# Side chains at a minibinder's interface with TsaE

The binder covers a surface of TsaE where strands, loops and short helical stretches meet, mixing hydrophobic and charged side chains. The target is the tRNA threonylcarbamoyladenosine biosynthesis protein TsaE from unclassified Elusimicrobiota, and the binder is a 75-residue, two-helix minibinder. All structures here are modeled, so every effect on binding is a prediction rather than a measurement.

Target: MALGARLGRGLRAGDVVLLYGELGAGKTTFVRGLARGAGFRGRVTSPTFALAHVYRGRRLNVHHLDLYRLTSGDTSELGLDELLGDPRGAVVVEWPQAVPRWPARRVEVRLSHVKNGRRVSVRDARRRVAVKKSGTKNK

Starting binder: EPLPPHLNTPEARALRRRIMRGANRRARRVARRIRREYARLGDSPEIRNEARLAALYSRIAIQTAALERWEALAQ

A model of the two together, with the target as the first chain:
Amino acid sequence: MALGARLGRGLRAGDVVLLYGELGAGKTTFVRGLARGAGFRGRVTSPTFALAHVYRGRRLNVHHLDLYRLTSGDTSELGLDELLGDPRGAVVVEWPQAVPRWPARRVEVRLSHVKNGRRVSVRDARRRVAVKKSGTKNK
Amino acid sequence: EPLPPHLNTPEARALRRRIMRGANRRARRVARRIRREYARLGDSPEIRNEARLAALYSRIAIQTAALERWEALAQ
């Protein structure tokens, strides 16, 4: 929860956070911390069948999605473009694999079980890396 | 996780598609009403964004209820 709260305090409108991890790895607990860090004081629960919840704070809306039950056909009906377009909102996604494309500028969080608890790794790509601007071929 | 076996039959999948098509039609009608209601408040970026979010979360609620009905009917 503390690491989620730290990320939540740094969230800004337009941010996308992708949460990876197996069932039970603590993704919703991480979102609870993140929403609190973003200034939301209410109840945070898994969206499950609800597909999405919004946590409205004074500074920021947090759109919390759970794509676990979606097939590729379902994702076009979810309104992801509308969520990504909220000028006061950040989007936090559990099970992002259901969607083939996400913005390059995003935060990736990976949660896994380890022997004595839980491992959380964060890759923050909200700033572009300029290494490939010359058109160099990918290897 | 995959769907439970009783929800992953050809019959259950066909029922889901039918129910979700109906839900999507209802959601489009409700979204149009919501946008009209918000347009009466004015035409600003803030009003347009609130209308868009209200329509979106109304659609999510309609789709959620449809999925719950599907699960109940597929037993």

Each round alters the parent, the best design so far. Changes are always in the binder, and the residues it touches are the target's.

## Helix 2 against the strands and leucines

Round 1 makes L56F. The starting design has no reliable pose, so L56's contacts are unknown. Predicted affinity is far higher, and the variant becomes the parent. F56 rests against TsaE's L65, L78, G79 and L83, suggesting that the larger ring fills a hydrophobic patch.

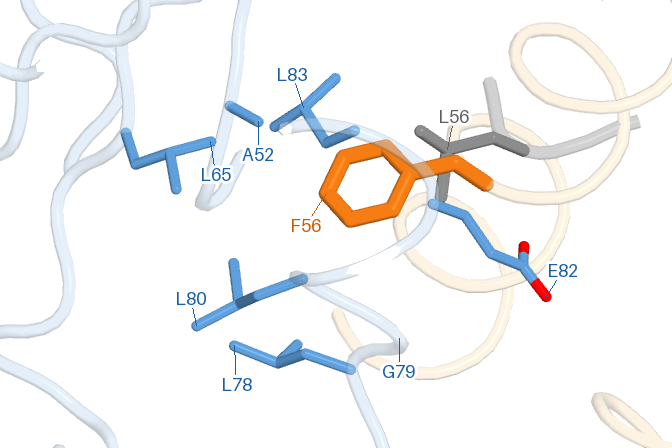
L56F near target L65, L78 and L83, with the old side chain gray, the new one orange and target residues blue. Throughout, dashed lines are the polar contacts of just the one model drawn; the text goes by what most predictions agree on, which may be fewer bonds.

Round 2 tries Y57M. Y57 lies on target A52, H53 and V54, hydrogen-bonding to H63 and the H53 backbone. The change is predicted to diminish binding greatly. No convincing pose remains, perhaps because methionine offers neither ring nor hydroxyl.

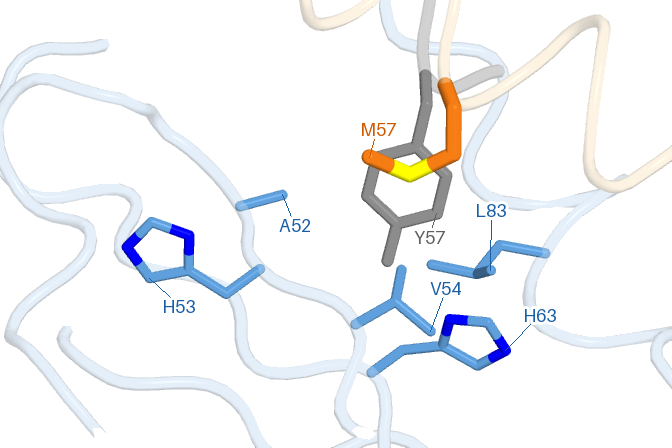
Y57M beside target A52, H53, V54 and H63.

## The N-terminus and both helices

Round 3 combines E1P/N24F/R52K. E1 touches target Y68 and hydrogen-bonds to it through its own backbone, N24 touches E77, and R52 contacts E82 and bonds to its backbone. Predicted affinity is higher, and all three carry forward. P1 stays on Y68, F24 covers D74 and E77, and K52 only grazes E82. The broader contact of F24 may help, but this round cannot apportion credit.

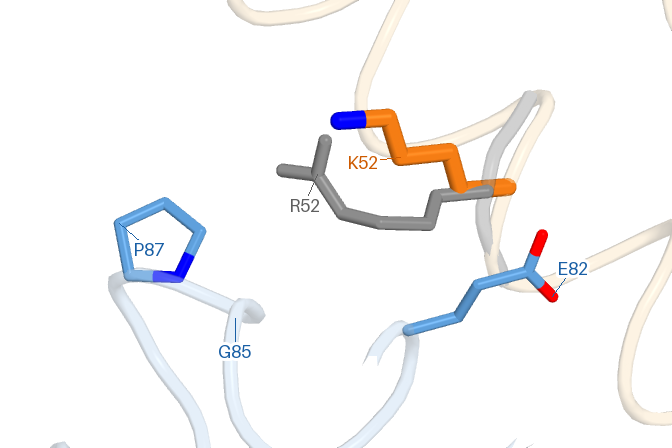
R52K near target E82, G85 and P87.

Round 4 tests N49I/Y57M/Q63N. N49 bonds to target D86 and touches P87, Y57 holds its strand site, and Q63 brushes L51, E77 and L78. Predicted affinity is much lower. I49 keeps only P87 and M57 only V54, while N63 remains peripheral. Given round 2, Y57M could account for the drop.

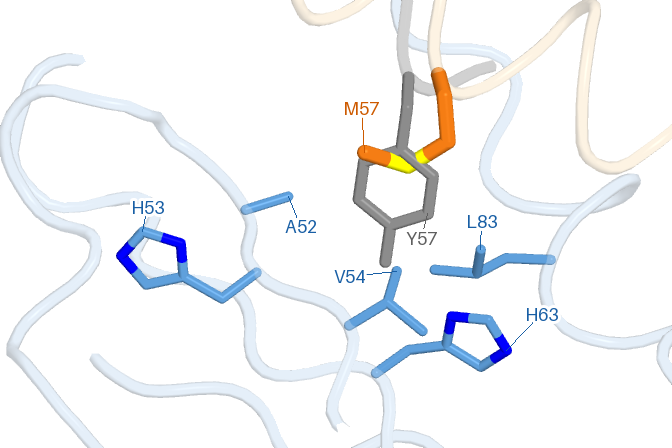
Y57M with target V54, H63 and L83.

Round 5 makes Q63L, where glutamine lightly touches target L51, E77 and L78. This is predicted to boost binding and joins the parent. L63 merely skims L51 and L78, and binder T64 stops packing against A50, so the contacts do not explain the gain.

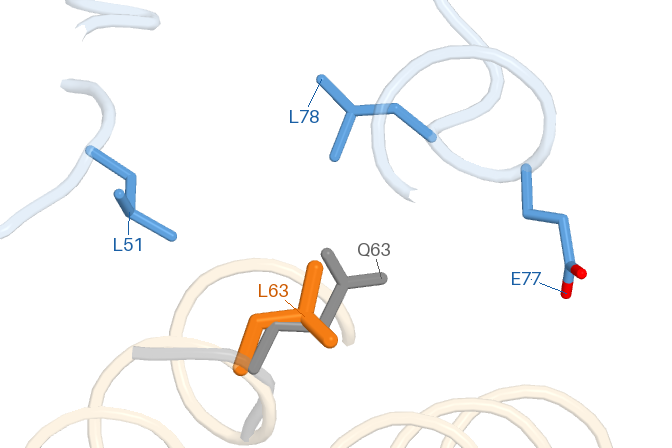
Q63L near target L51, E77 and L78.

Round 6 tries M20A/F24I/F56Y. M20 grazes target L70 and D74, F24 covers D74 and E77, and F56 meets L78, G79 and L83. Predicted affinity is far lower, with no dependable pose. A hydroxyl among leucines may be costly, though none of the changes is isolated.

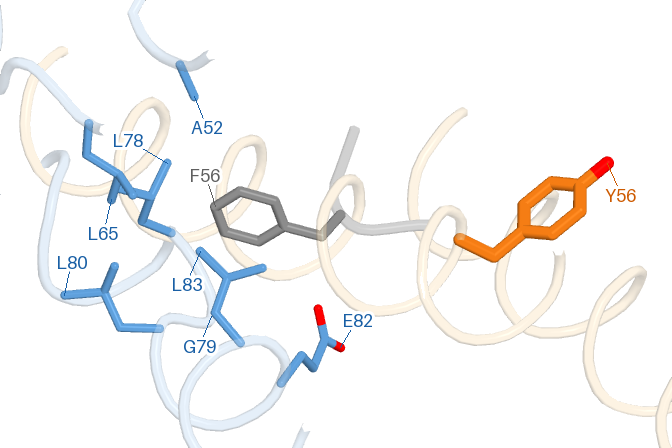
F56Y overlaid on the parent's pose, near target L78, G79 and L83.

Round 7 makes R59F. R59 lies against target L78, bonds to its backbone and forms a salt bridge with E82. Predicted affinity is about the same, and the parent stays. F59 keeps only the L78 packing, while binder F56 trades L78 and G79 for L80. The arginine's polar contacts appear replaceable.

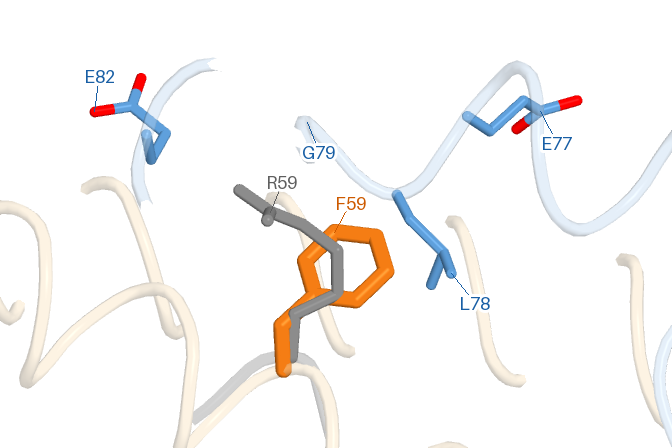
R59F beside target L78 and E82.

Round 8 combines R16L/Y57I/L67F. R16 bonds to the target's R69 backbone and pairs with D74, Y57 spans the strand site, and L67 touches L51 and R69. The set is predicted to diminish binding sharply, and the binder cannot be placed reliably. Losing the tyrosine is a plausible cause, though the other changes may contribute.

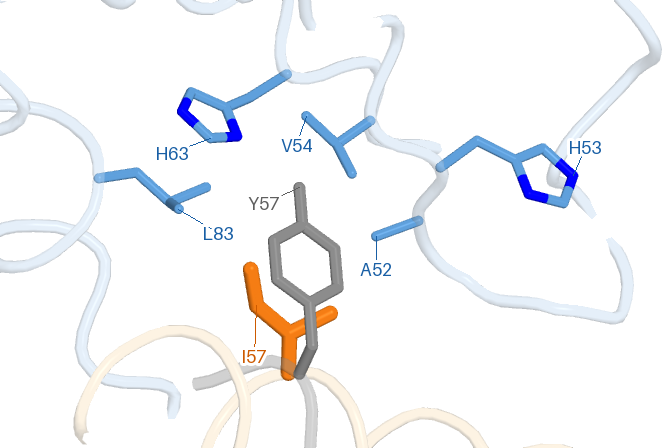
Y57I overlaid on the parent's pose, near target A52, V54 and H63.

Round 9 tests F24R/R28Y/L67W. F24 covers target D74 and E77, R28 pairs with E77, and L67 meets L51 and R69. Predicted affinity is much lower, and the pose is uncertain. Tryptophan may be too bulky at position 67, but its effect cannot be separated here.

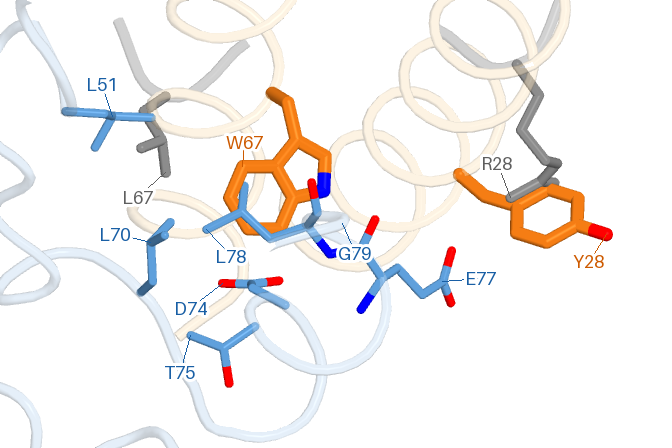
L67W and R28Y overlaid on the parent's pose, near target L51, L70 and E77.

Round 10 makes K52R/Y57I/L67Y. K52 grazes target E82, Y57 lies on the strands and bonds to H63, and L67 touches L51 and R69. Predicted affinity is far lower, without a trustworthy pose. As in round 8, removing the ring at 57 or adding one at 67 may be responsible.

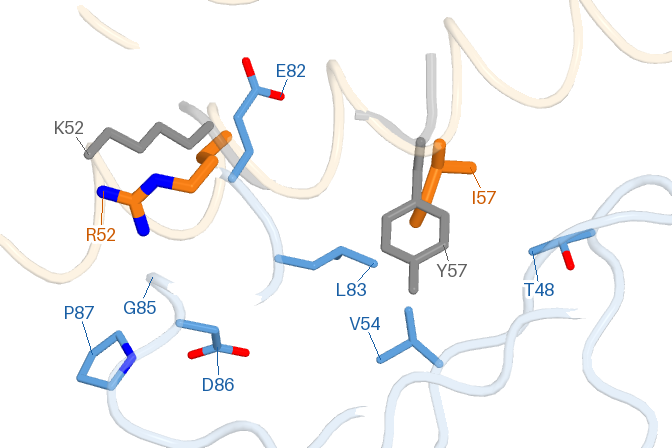
Y57I and K52R with target V54, E82 and L83.

## The polar rim and neighboring packing sites

Round 11 tries N49Q, where asparagine bonds to target D86 and touches P87. Predicted binding is essentially unchanged, so N49 stays. Q49 keeps P87 but loses the hydrogen bond, which seems to contribute little.

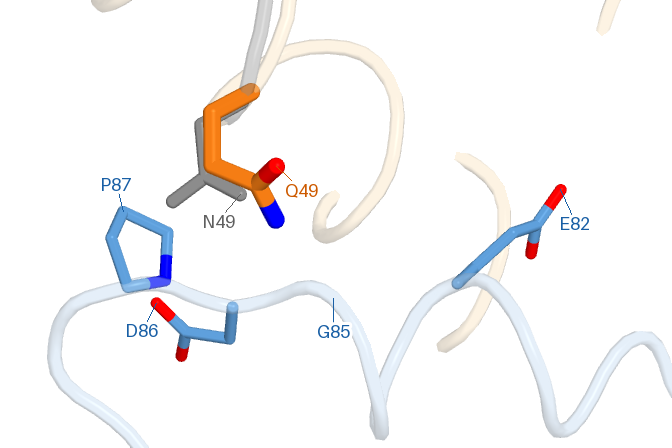
N49Q beside target D86 and P87.

Round 12 makes R28V, replacing a salt-bridge partner of target E77. Predicted affinity holds level, and the parent is retained. V28 has no lasting target contact. The bridge probably adds little, as is common for ion pairs exposed to water.

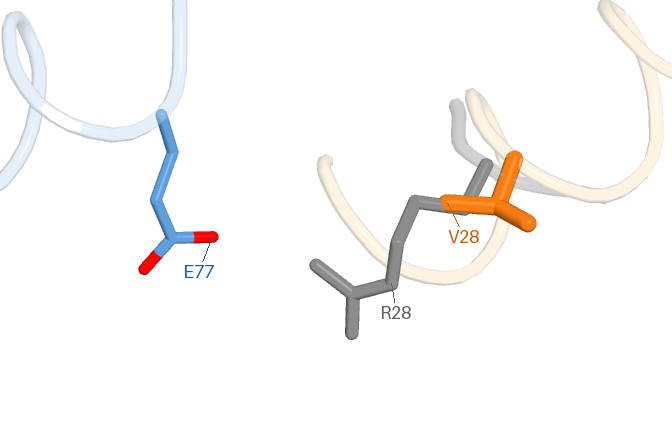
R28V near target E77.

Round 13 tests F24K, where the ring rests on target D74 and E77. Predicted affinity is lower. K24 still touches both, adding a salt bridge to D74 and a hydrogen bond to the G73 backbone. These may not repay the cost of desolvating and ordering a lysine.

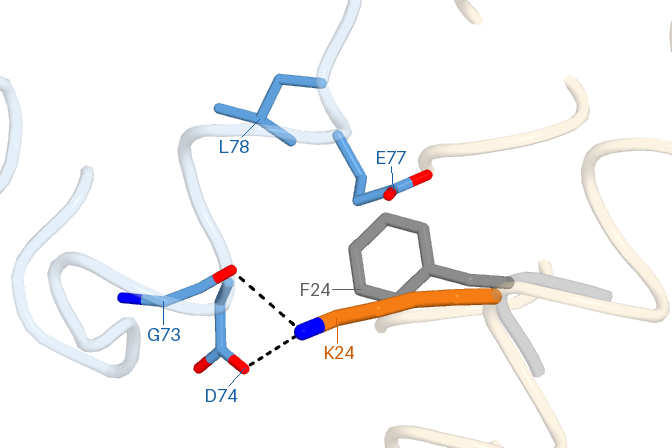
F24K with target G73, D74 and E77.

Round 14 combines R28K/E68G/E71W. R28 pairs with target E77, while E68 brushes R69 and E71 forms a salt bridge with it. Predicted affinity is similar, and none is kept. G68 still brushes R69, but K28 and W71 make no persistent contact, suggesting that both bridges are dispensable.

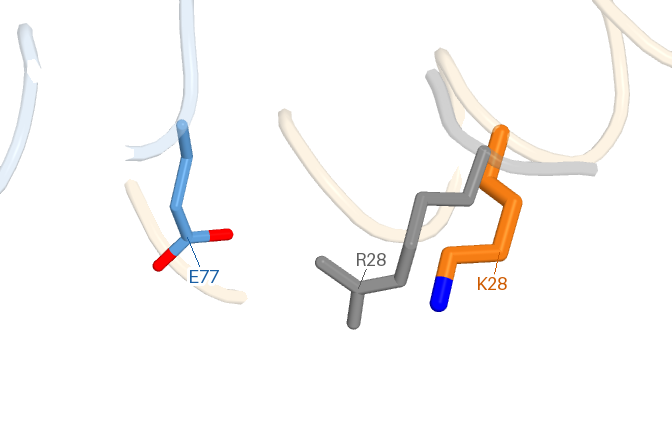
R28K near target E77.

Round 15 makes F24N/E50Q/Y57F. F24 covers target D74 and E77, E50 pairs with R56, and Y57 bonds to H63 from its strand site. Together they are predicted to diminish binding greatly. N24 touches only E77, Q50 disengages, and F57 loses both H53 and the bond to H63. The missing hydroxyl may matter, but so may the other losses.

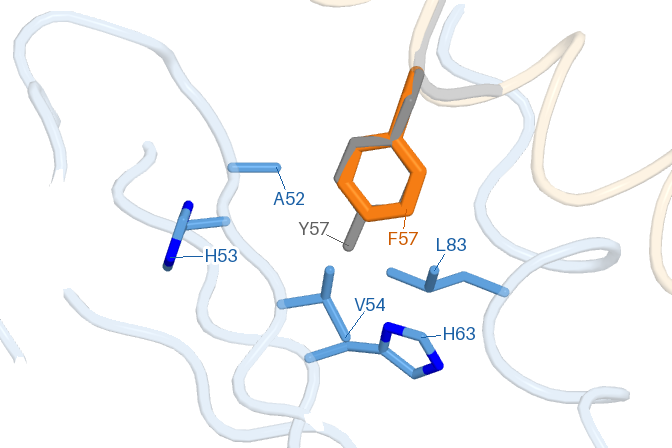
Y57F beside target H53, V54 and H63.

Round 16 tries R16D. R16 bonds to the target's R69 backbone and pairs with D74. Predicted affinity is far lower. D16 finds no steady partner, probably because it is too short, cannot donate that hydrogen bond and shares D74's negative charge.

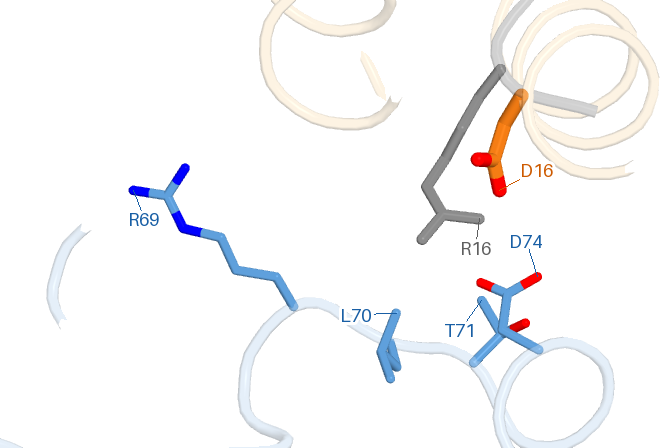
R16D near target R69 and D74.

Round 17 tests F24R/I60A/E71A. F24 lies on target D74 and E77, I60 rests on L51 and A52, and E71 pairs with R69. The combination is predicted to diminish binding. R24 bridges to both acids, A60 only skims its neighbors, A71 disengages, and binder L67 loses L51. Thinner packing may outweigh the new ion pairs.

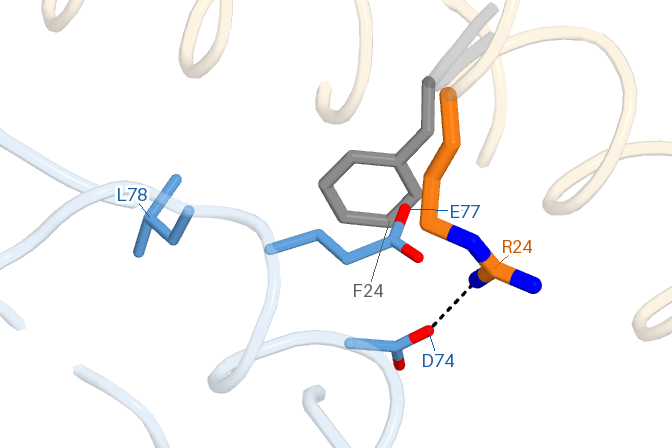
F24R with target D74, E77 and L78.

Round 18 makes L53M, where leucine touches target H63 and D86. Predicted affinity hardly moves, and L53 stays. M53 keeps D86 and exchanges H63 for L83, apparently an even trade.

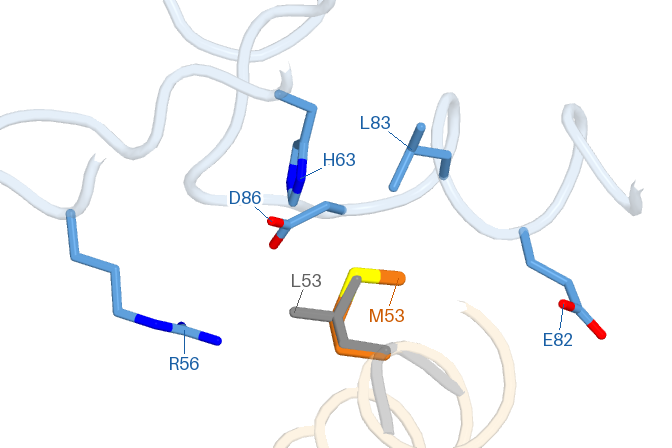
L53M among target H63, L83 and D86.

Round 19 tries F24R alone, replacing the ring over target D74 and E77. Predicted affinity is lower, so the parent stands. R24 packs and pairs with E77 but loses D74. As with lysine, a complementary charge seems to be worth less here than a flat aromatic face.

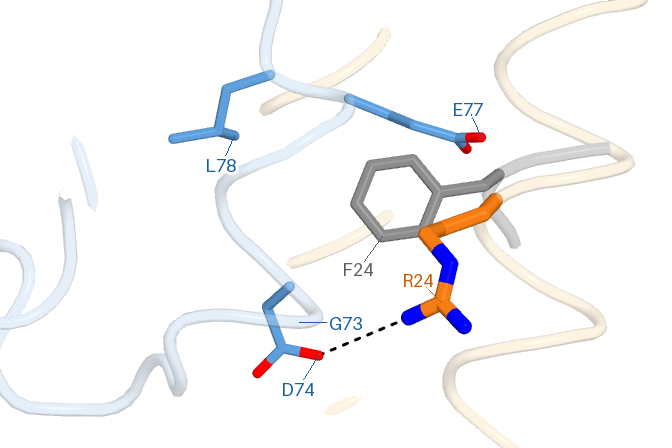
F24R near target G73, D74 and E77.

## The whole interface

The best design is the parent from round 5, carrying E1P/N24F/R52K/L56F/Q63L. Its predicted affinity is far higher than the starting binder's, and its interface is modeled with confidence.

Final binder: PPLPPHLNTPEARALRRRIMRGAFRRARRVARRIRREYARLGDSPEIRNEAKLAAFYSRIAILTAALERWEALAQ

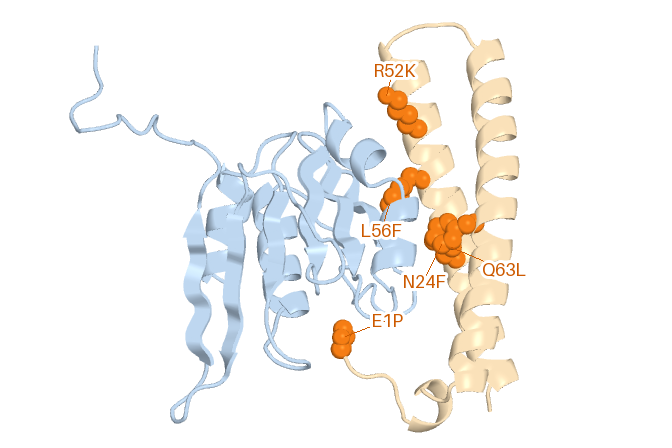
The final complex, with the target pale blue, the binder pale orange and side chains that differ from the start as orange spheres.

The predictions favor two adjacent aromatic residues on binder helix 2: phenylalanine at 56 against TsaE's L78, G79 and L83, and tyrosine at 57 across the strands, bonding to H63. On helix 1 they favor arginine at 16, reaching target D74 and the R69 backbone, and phenylalanine at 24 over D74 and E77. Leucine is preferred to glutamine at 63 despite little direct contact. Binder I60 and L67 supply aliphatic packing on target L51, though neither is tested alone.

Binder positions 28, 49, 53, 59, 68 and 71 tolerate at least one substitution, even where a polar contact disappears. The predictions argue against methionine at 57, aspartate at 16 and a positive charge at 24, however acidic its surroundings. Tyrosine at 56, isoleucine or phenylalanine at 57 and aromatics at 67 are also suspect, but that evidence comes only from combined changes.